# Designing a minibinder against a DsrE family protein

The target is a DsrE family protein from the Nitrospinae/Tectomicrobia group, and the sequence used may represent one domain of it. The binding site spans β-strands, neighboring helices and their connecting loops.

Target sequence: MDKPFLLAITHSTDDVVRASSALALANAMLAQGSEIIIFLLNEGVLLGQKRAIEGLHVPPFPPVKEMVHKLAEARVKVYL

The starting design, a 90-residue minibinder: SEAEEEEILAAIEKLISESEENVEYEYNEDSEDFFFKPKKKKRLTPKRLRKFRVVFADSSNAVSLARRLLAKSTDPEARRLLRLFLRANQ

A model of the two together, with the target as the first chain:
Amino acid sequence: MDKPFLLAITHSTDDVVRASSALALANAMLAQGSEIIIFLLNEGVLLGQKRAIEGLHVPPFPPVKEMVHKLAEARVKVYL
Amino acid sequence: SEAEEEEILAAIEKLISESEENVEYEYNEDSEDFFFKPKKKKRLTPKRLRKFRVVFADSSNAVSLARRLLAKSTDPEARRLLRLFLRANQ
């Protein structure tokens, strides 16, 4: 049986492009039904705070807040 | 490289063994400030960490994973997101 993936995300307000790409990968894995767990480290812990990431958006990625919300709604396991 | 990732994983294992704070969080639908709230006593221990395939989103392993997923994906949104990820990390 294959091990589930734990995706480590270490950026947020400090590097919105890297944060956006990490969240895009997580959402893509979710959409494909892959079993994933998220581990927020360093500045990545701020992704858990709605106010901290309000307005963060680097097109063509979806807004950061939207991408976090989709993972949260899907009840993806998260470690902080 | 695989050696670099093993060193990083070992550093994470040491960090979480020294901390009692890496706990599982669940969706907090009712909060205006936070997406997640902590679950009681569900800690990420070094033994639990070893049951996962750890991938850092900024790593070459994440790029390899994304390429593999794109090759077999049939979901249009997943494919769009994977292409965006790859463009940003190549």
């Amino acid at each position: 049986m294959d091990k589930p993936f734990l995706l480590a995300i270490t950026h947020s307000t400090d590097d919105v492009v890297r944060a956006s790409s990490a969240l895009a990968l997580a959402n893509a894995m979710l959409a494909q039904g892959s079993e994933i767990i998220i581990f927020l480290l360093n500045e990545g812990v701020l992704l858990g705070q709605k106010r901290a990431i309000e307005g963060l958006h680097v097109p063509p990625f979806p807004p950061v807040k939207e991408m976090v919300h989709k993972l949260a709604e899907a009840r993806v396991k998260v470690y902080l | 490289s695989e050696a670099e990732e093993e060193e990083i994983l070992a550093a994470i294992e040491k960090l979480i063994s020294e901390s009692e704070e890496n706990v599982e969080y669940e969706y907090n639908e009712d909060s205006e400030d936070f997406f997640f709230k902590p679950k009681k006593k569900k800690r990420l221990t070094p033994k639990r960490l070893r049951k996962f395939r750890v991938v850092f989103a900024d790593s070459s392993n994440a790029v390899s994973l994304a390429r593999r997923l794109l090759a077999k994906s049939t979901d249009p949104e997943a494919r769009r997101l994977l292409r965006l990820f790859l463009r940003a990390n190549q």

All structures and binding changes described here were computed, and none was measured experimentally. Each step altered the binder and was compared with the baseline, the best design up to that point. Changes were carried forward only when the prediction improved.

## Step 1: Phe56→Met

Phe56→Met left predicted affinity about the same. From its binder strand, the phenylalanine had packed against target Ala8, Thr10 and Leu41, whereas methionine reached only Ala8. The ring's wider coverage was apparently dispensable in this setting.

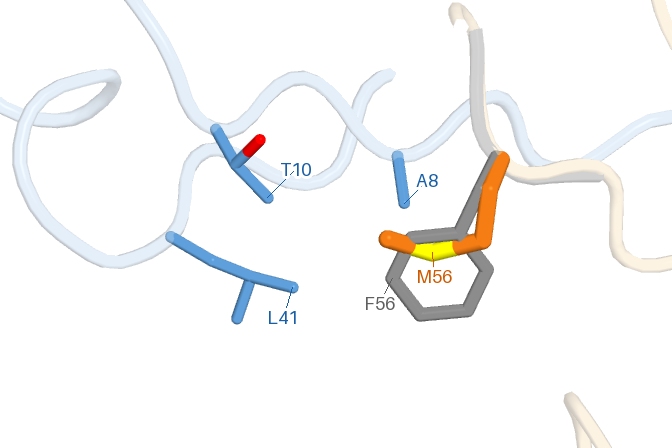
Phe56→Met beside target Ala8, Thr10 and Leu41, with the old side chain gray, the new one orange and target residues blue. Dashes in these pictures mark polar contacts in a single prediction; the text counts only contacts that most of the models share.

## Step 2: Glu29→Asn, Phe34→Asn and Phe85→Tyr

Together, Glu29→Asn, Phe34→Asn and Phe85→Tyr had little predicted effect. In the binder's loop, position 29 lost a faint contact with target Arg75, and position 34 stopped packing against target Gln49. The helical Tyr85 covered target Ser21 and Leu25 as phenylalanine had. Binder Asn22 and Tyr27 also lost hydrogen bonds, to target Leu80 and His69 respectively.

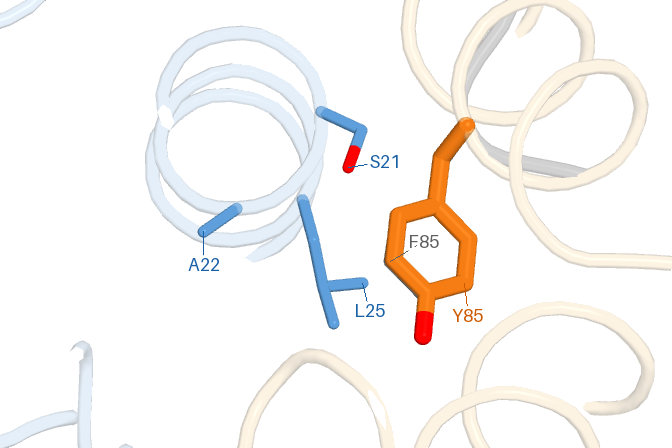
Phe85→Tyr with target Ser21, Ala22 and Leu25.

## Step 3: Phe52→Tyr

Phe52→Tyr was expected to leave affinity essentially unchanged. This loop residue still lay against target Pro4, Leu6 and Ile37, and its new hydroxyl formed a hydrogen bond with target Tyr79. Such a bond replaces bonds to water, which may explain the lack of a net gain.

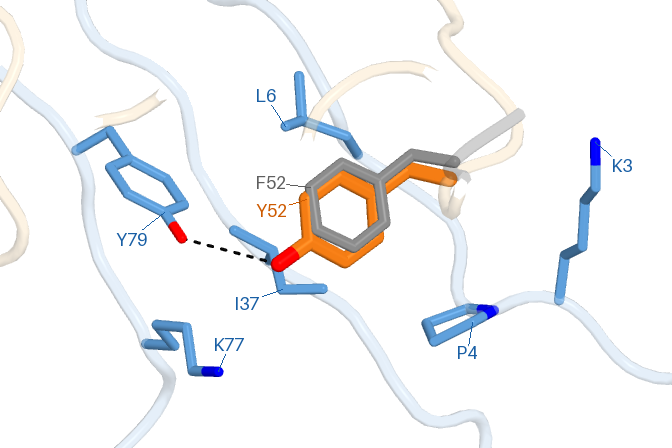
Phe52→Tyr with target Pro4, Leu6, Ile37 and Tyr79.

## Step 4: Tyr27→Ile

For Tyr27→Ile, the predicted effect was neutral. The tyrosine, on the binder's first strand, had hydrogen-bonded to target His69 and touched Ala72, Glu73 and Arg75. Isoleucine settled against the nonpolar target residues Leu71, Ala72 and Val78. Binder Glu24 and Glu26 gained salt bridges to target Lys77 and Arg75, while hydrogen bonds to target Leu80 disappeared. These gains and losses may have balanced.

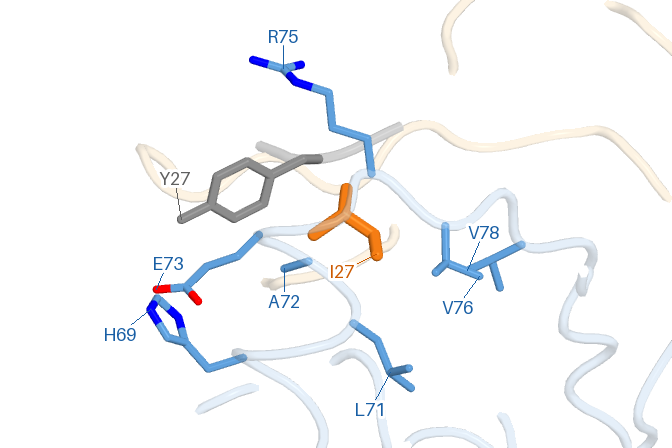
Tyr27→Ile with target His69, Leu71, Ala72, Glu73, Arg75 and Val78.

## Step 5: Asn22→Tyr, Val55→Leu and Arg68→Ala

Combining Asn22→Tyr, Val55→Leu and Arg68→Ala barely moved predicted affinity. Tyr22 gave up a hydrogen bond to the backbone of target Leu80 but spread across target Phe39, Leu41 and Leu80. Leu55 stopped packing against target Phe5 yet kept its backbone bonds to target Leu6 and Ala8, so the strands remained paired. The helical Arg68 had only grazed the target.

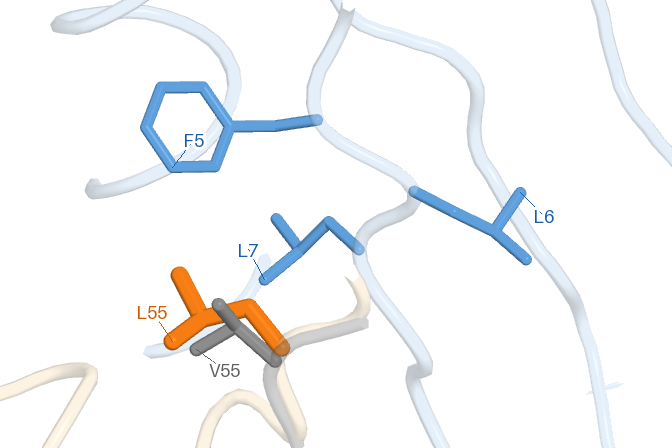
Val55→Leu with target Phe5, Leu6 and Leu7.

## Step 6: Val23→Ile

No appreciable change in affinity was predicted for Val23→Ile. Both residues bonded to target Leu80 through the backbone, and the extra carbon found no packing partner. Neighboring binder Asn22 lost its own bond to that leucine, at no evident cost.

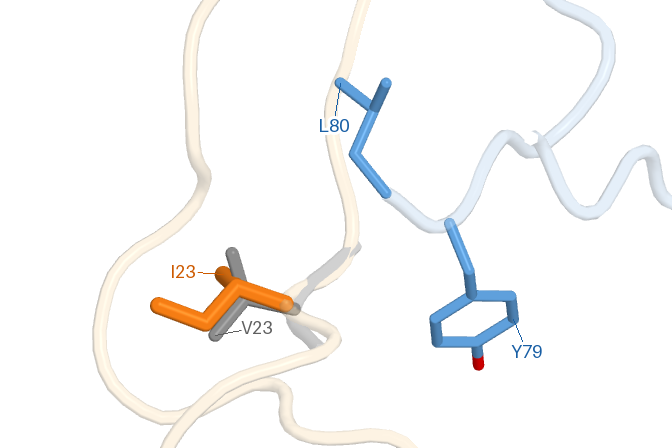
Val23→Ile with target Tyr79 and Leu80.

## Step 7: Ser73→Thr

Ser73→Thr was also neutral in its predicted effect. The loop serine had both touched and hydrogen-bonded to target Gln32. Threonine kept only the packing, and binder Ala78 lost contact with the same glutamine, suggesting that these interactions contributed little.

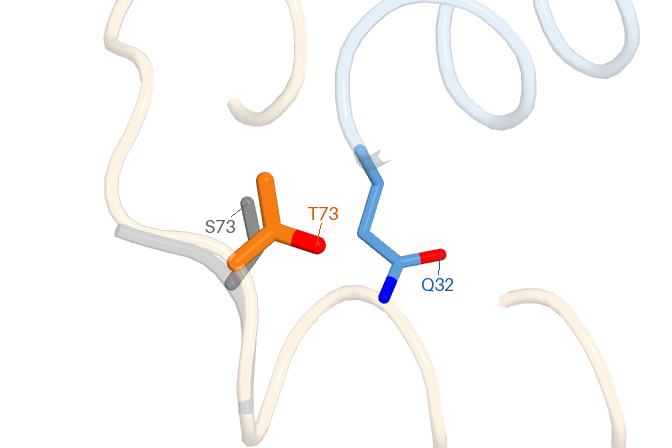
Ser73→Thr beside target Gln32.

## Step 8: Ala88→Val

With Ala88→Val, expected affinity stayed level. Near the end of the binder's last helix, alanine had touched target Phe61, and the larger valine also reached target Val17 and Ser21. There was room for more nonpolar bulk, but no apparent reward for it.

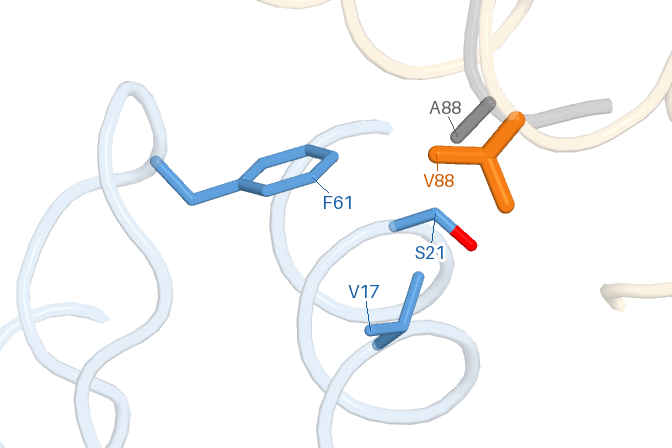
Ala88→Val with target Val17, Ser21 and Phe61.

## Step 9: Glu21→Met, Lys51→Leu and Ala66→Leu

The combination of Glu21→Met, Lys51→Leu and Ala66→Leu was expected to reduce affinity sharply. Position 21 still only brushed target Leu80, position 51 remained at the fringe of target Lys3 and Pro4, and position 66 lost a faint contact with target Leu25. Binder Ser73 and Ala78 stopped packing against target Gln32.

These small shifts did not explain so large a drop. The new hydrophobic side chains may have disturbed the binder's fold, but no single change could be blamed.

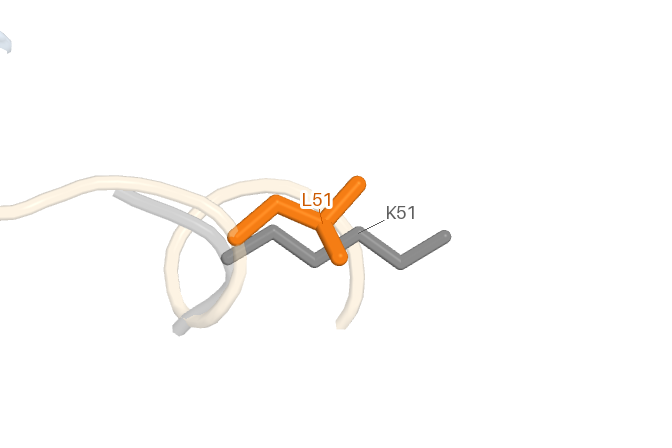
Lys51→Leu, with no target residue close enough to be drawn.

## Step 10: Phe34→Thr, Phe56→Trp and Leu81→Tyr

The predicted effect of Phe34→Thr, Phe56→Trp and Leu81→Tyr was positive, and this design became the baseline. Thr34 relinquished the packing against target Gln49. Trp56 lost target Leu41 but kept Ala8 and Thr10, adding a hydrogen bond to the threonine that a phenylalanine ring cannot make. On the last helix, Tyr81 occupied leucine's place against target Ala24, Asn27, Ala28 and Pro62. Binder Ile12 and Leu49 gained contacts with target Leu41 and Leu6, respectively.

Both new rings combine a broad surface with a polar group, which plausibly suited these partly polar patches. The benefit could be credited only to the whole set.

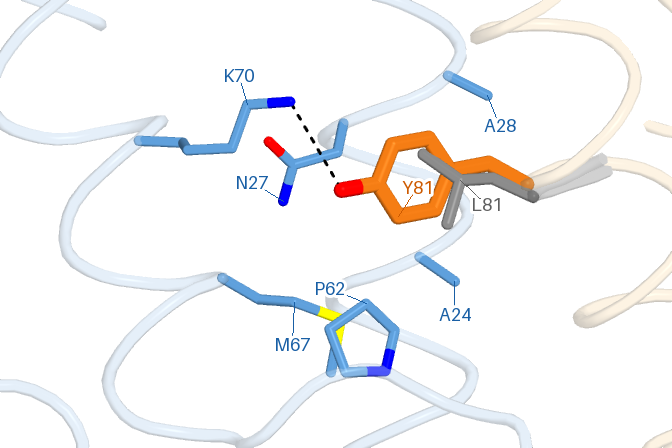
Leu81→Tyr with target Ala24, Asn27, Ala28, Pro62, Met67 and Lys70.

## Step 11: Phe52→Trp

Phe52→Trp was expected to reduce affinity. Tryptophan retained target Pro4, Leu6 and Ile37 and added packing against Tyr79, but binder Arg50 lost its backbone hydrogen bond to target Lys3. Since tyrosine had been tolerated here, the bulkier double ring may have displaced the adjoining backbone.

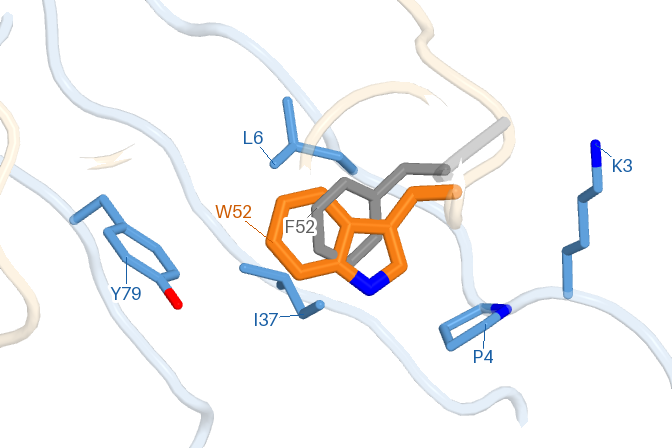
Phe52→Trp with target Lys3, Pro4, Leu6, Ile37 and Tyr79.

## Step 12: Glu77→Asp

Glu77→Asp made little difference to predicted affinity. The helical glutamate had rested on target Ala31 and formed a salt bridge with target Lys70. The shorter aspartate lost the bridge and scarcely reached the alanine. Salt bridges exposed to water often contribute little, as may have been true here.

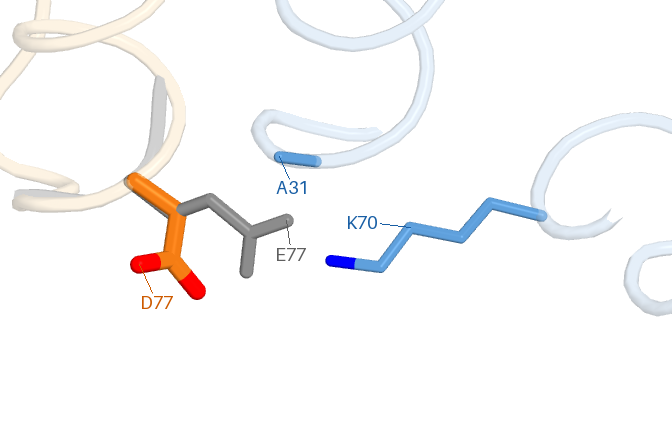
Glu77→Asp with target Ala31 and Lys70.

## Step 13: Glu21→Ser

For Glu21→Ser, the predicted effect was negative. Either loop residue made only glancing contact with target Leu80, so direct contacts offered no explanation. Elsewhere, some contacts formed, while those gained in step 10 by binder Ile12 and Leu49 vanished. Glu21 had also been replaced in step 9, and it may have helped indirectly, through its charge or by positioning the following strand.

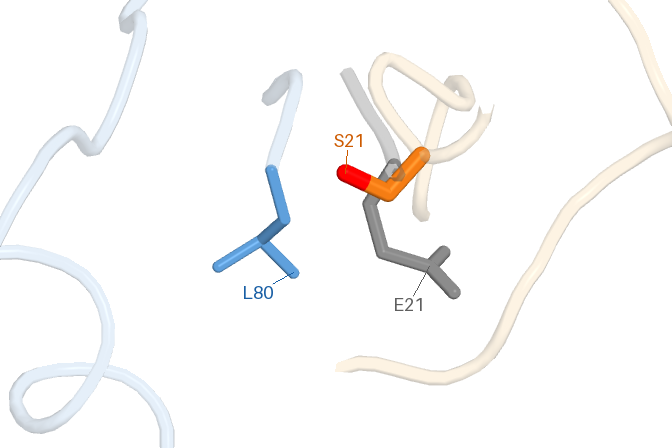
Glu21→Ser near target Leu80.

## Step 14: Leu84→Lys

Predicted affinity held steady with Leu84→Lys. Lysine packed against target Pro60 and Phe61 as leucine had, and added a hydrogen bond to the proline's backbone. Its long hydrocarbon stem probably stood in for leucine on this helix. Farther away, binder Asp33 lost its salt bridge with target Arg51.

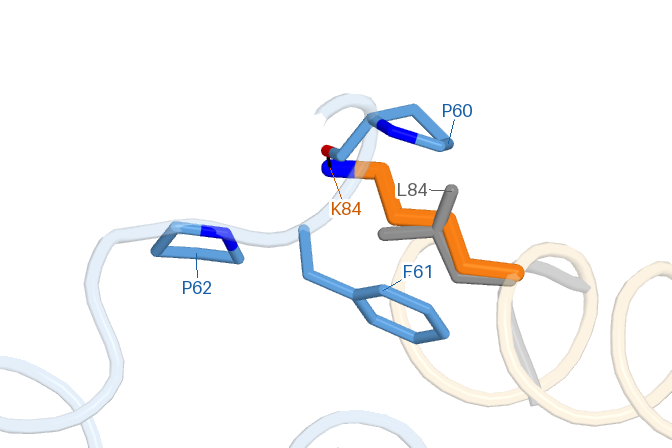
Leu84→Lys with target Pro60, Phe61 and Pro62.

## Step 15: Ser31→Lys

A reduction in affinity was expected from Ser31→Lys. The serine's backbone had hydrogen-bonded to target Lys50, whereas the new lysine hardly met that residue. A positive charge near target Lys50 and Arg51 may have pushed the binder's loop out of position.

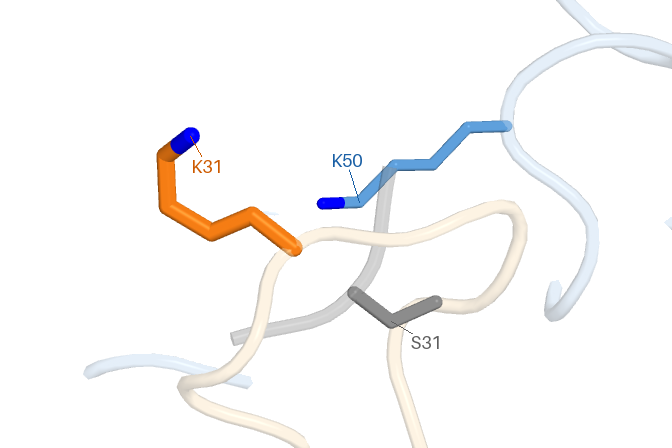
Ser31→Lys near target Lys50.

## Step 16: Arg48→Glu

Arg48→Glu was expected to enhance affinity and was carried forward. The helical arginine had only skimmed target Tyr79, and glutamate made no lasting target contact. Binder Ile16, Phe52 and Val54, however, gained packing against target Leu41, Phe5 and Leu6, respectively. Reversing the charge may have eased repulsion in this lysine- and arginine-rich stretch of the binder, letting nearby residues settle.

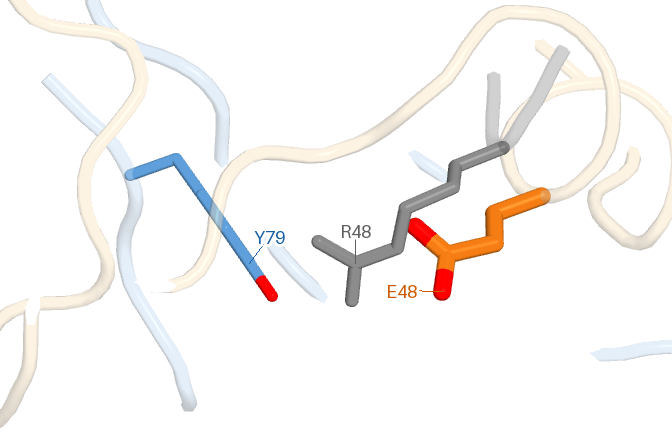
Arg48→Glu near target Tyr79.

## Step 17: Val23→Gln

Val23→Gln had a positive predicted effect, giving a new baseline. The backbone hydrogen bond to target Leu80 was unchanged and no new contact appeared, so the interface did not account for the gain. Given that isoleucine had been neutral, a polar side chain may simply have suited this strand position better.

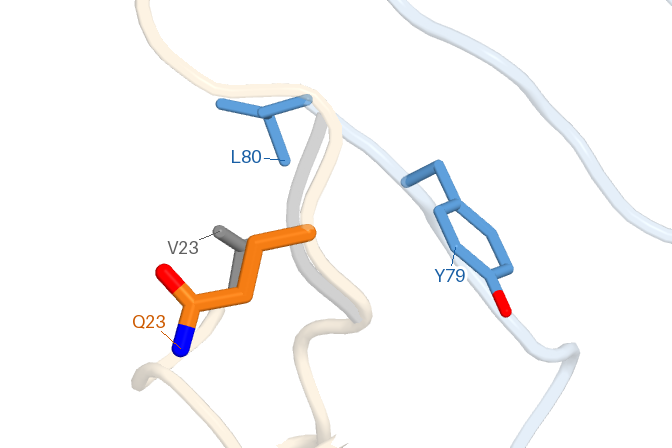
Val23→Gln with target Tyr79 and Leu80.

## Step 18: Ile12→Met

Ile12→Met was expected to reduce affinity. From the binder's first helix, isoleucine had packed against target Ala8, and methionine reached Leu41 as well. The added contact did not explain the decline, although a flexible chain can cost more to immobilize than a branched one.

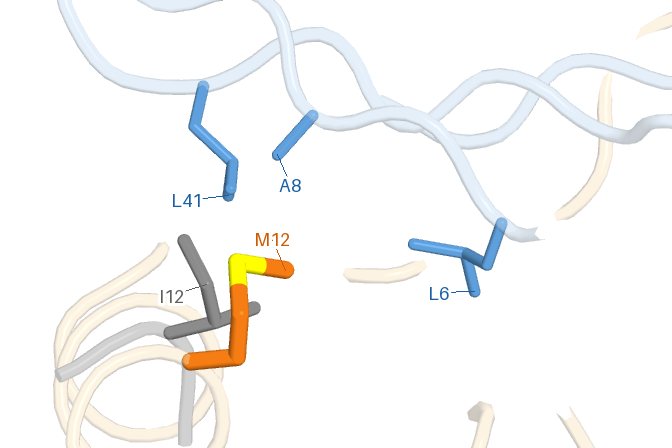
Ile12→Met with target Leu6, Ala8 and Leu41.

## Step 19: Leu69→Met

Leu69→Met produced no clear shift in predicted affinity. The helical methionine kept leucine's contact with target Gln32 and reached target Met29, but binder Leu65 lost its contact with Met29. One hydrophobic contact seemed to replace another.

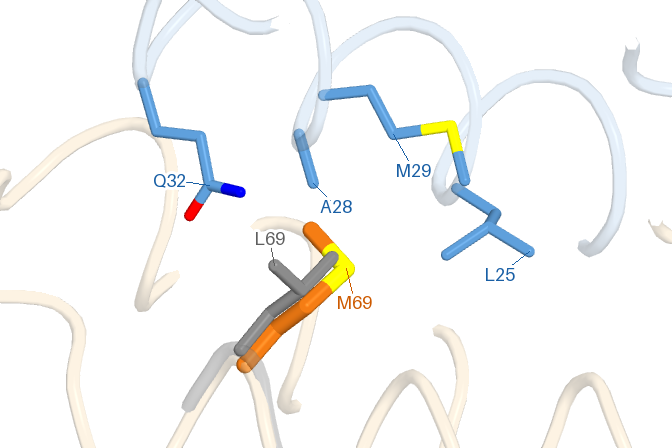
Leu69→Met with target Leu25, Ala28, Met29 and Gln32.

## What the target wants from a binder

The best design came from step 17 and carried Val23→Gln, Phe34→Thr, Arg48→Glu, Phe56→Trp and Leu81→Tyr. Its modelled interface was confident, and it was expected to enhance affinity greatly over the start.

Final sequence: SEAEEEEILAAIEKLISESEENQEYEYNEDSEDTFFKPKKKKRLTPKELRKFRVVWADSSNAVSLARRLLAKSTDPEARRYLRLFLRANQ

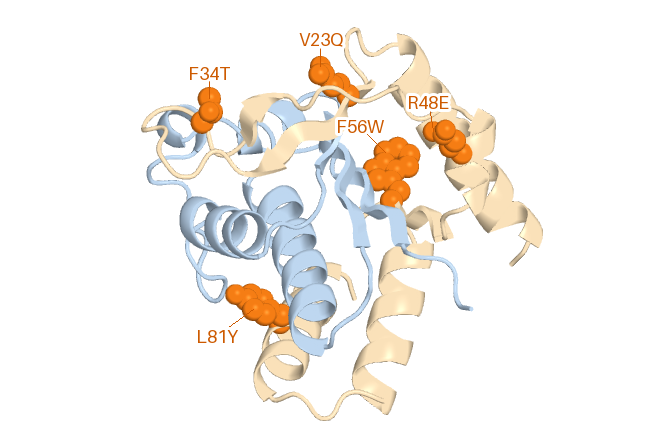
The final complex, with the target pale blue, the binder pale orange and side chains that differ from the start as orange spheres.

The predictions favored a binder built on strand pairing, with positions 22–25 along target Val78 and Leu80, and positions 53–57 along target Pro4, Leu6 and Ala8. Hydrophobic side chains covered the surrounding surface: binder Ile16 and Leu44 on target Phe39, binder Phe35 and Phe36 around target Gly48 and Val68, and binder Phe85 on target Leu25. Of these side chains, only Phe85 was varied, so their roles were inferred from the models.

In the binder, the predictions preferred polar glutamine at 23, glutamate at 21 and 48, isoleucine at 12, serine at 31 and a single aromatic ring at 52. Trp56 and Tyr81 were favored as a set with Thr34. Positions 27, 69, 73, 77, 84 and 88 tolerated the alternatives tried.

The predictions argued against tryptophan at binder position 52, methionine at 12, serine at 21, lysine at 31 near the target's basic patch, and the combined hydrophobic changes at 21, 51 and 66. An extra contact alone was a poor reason to expect tighter binding.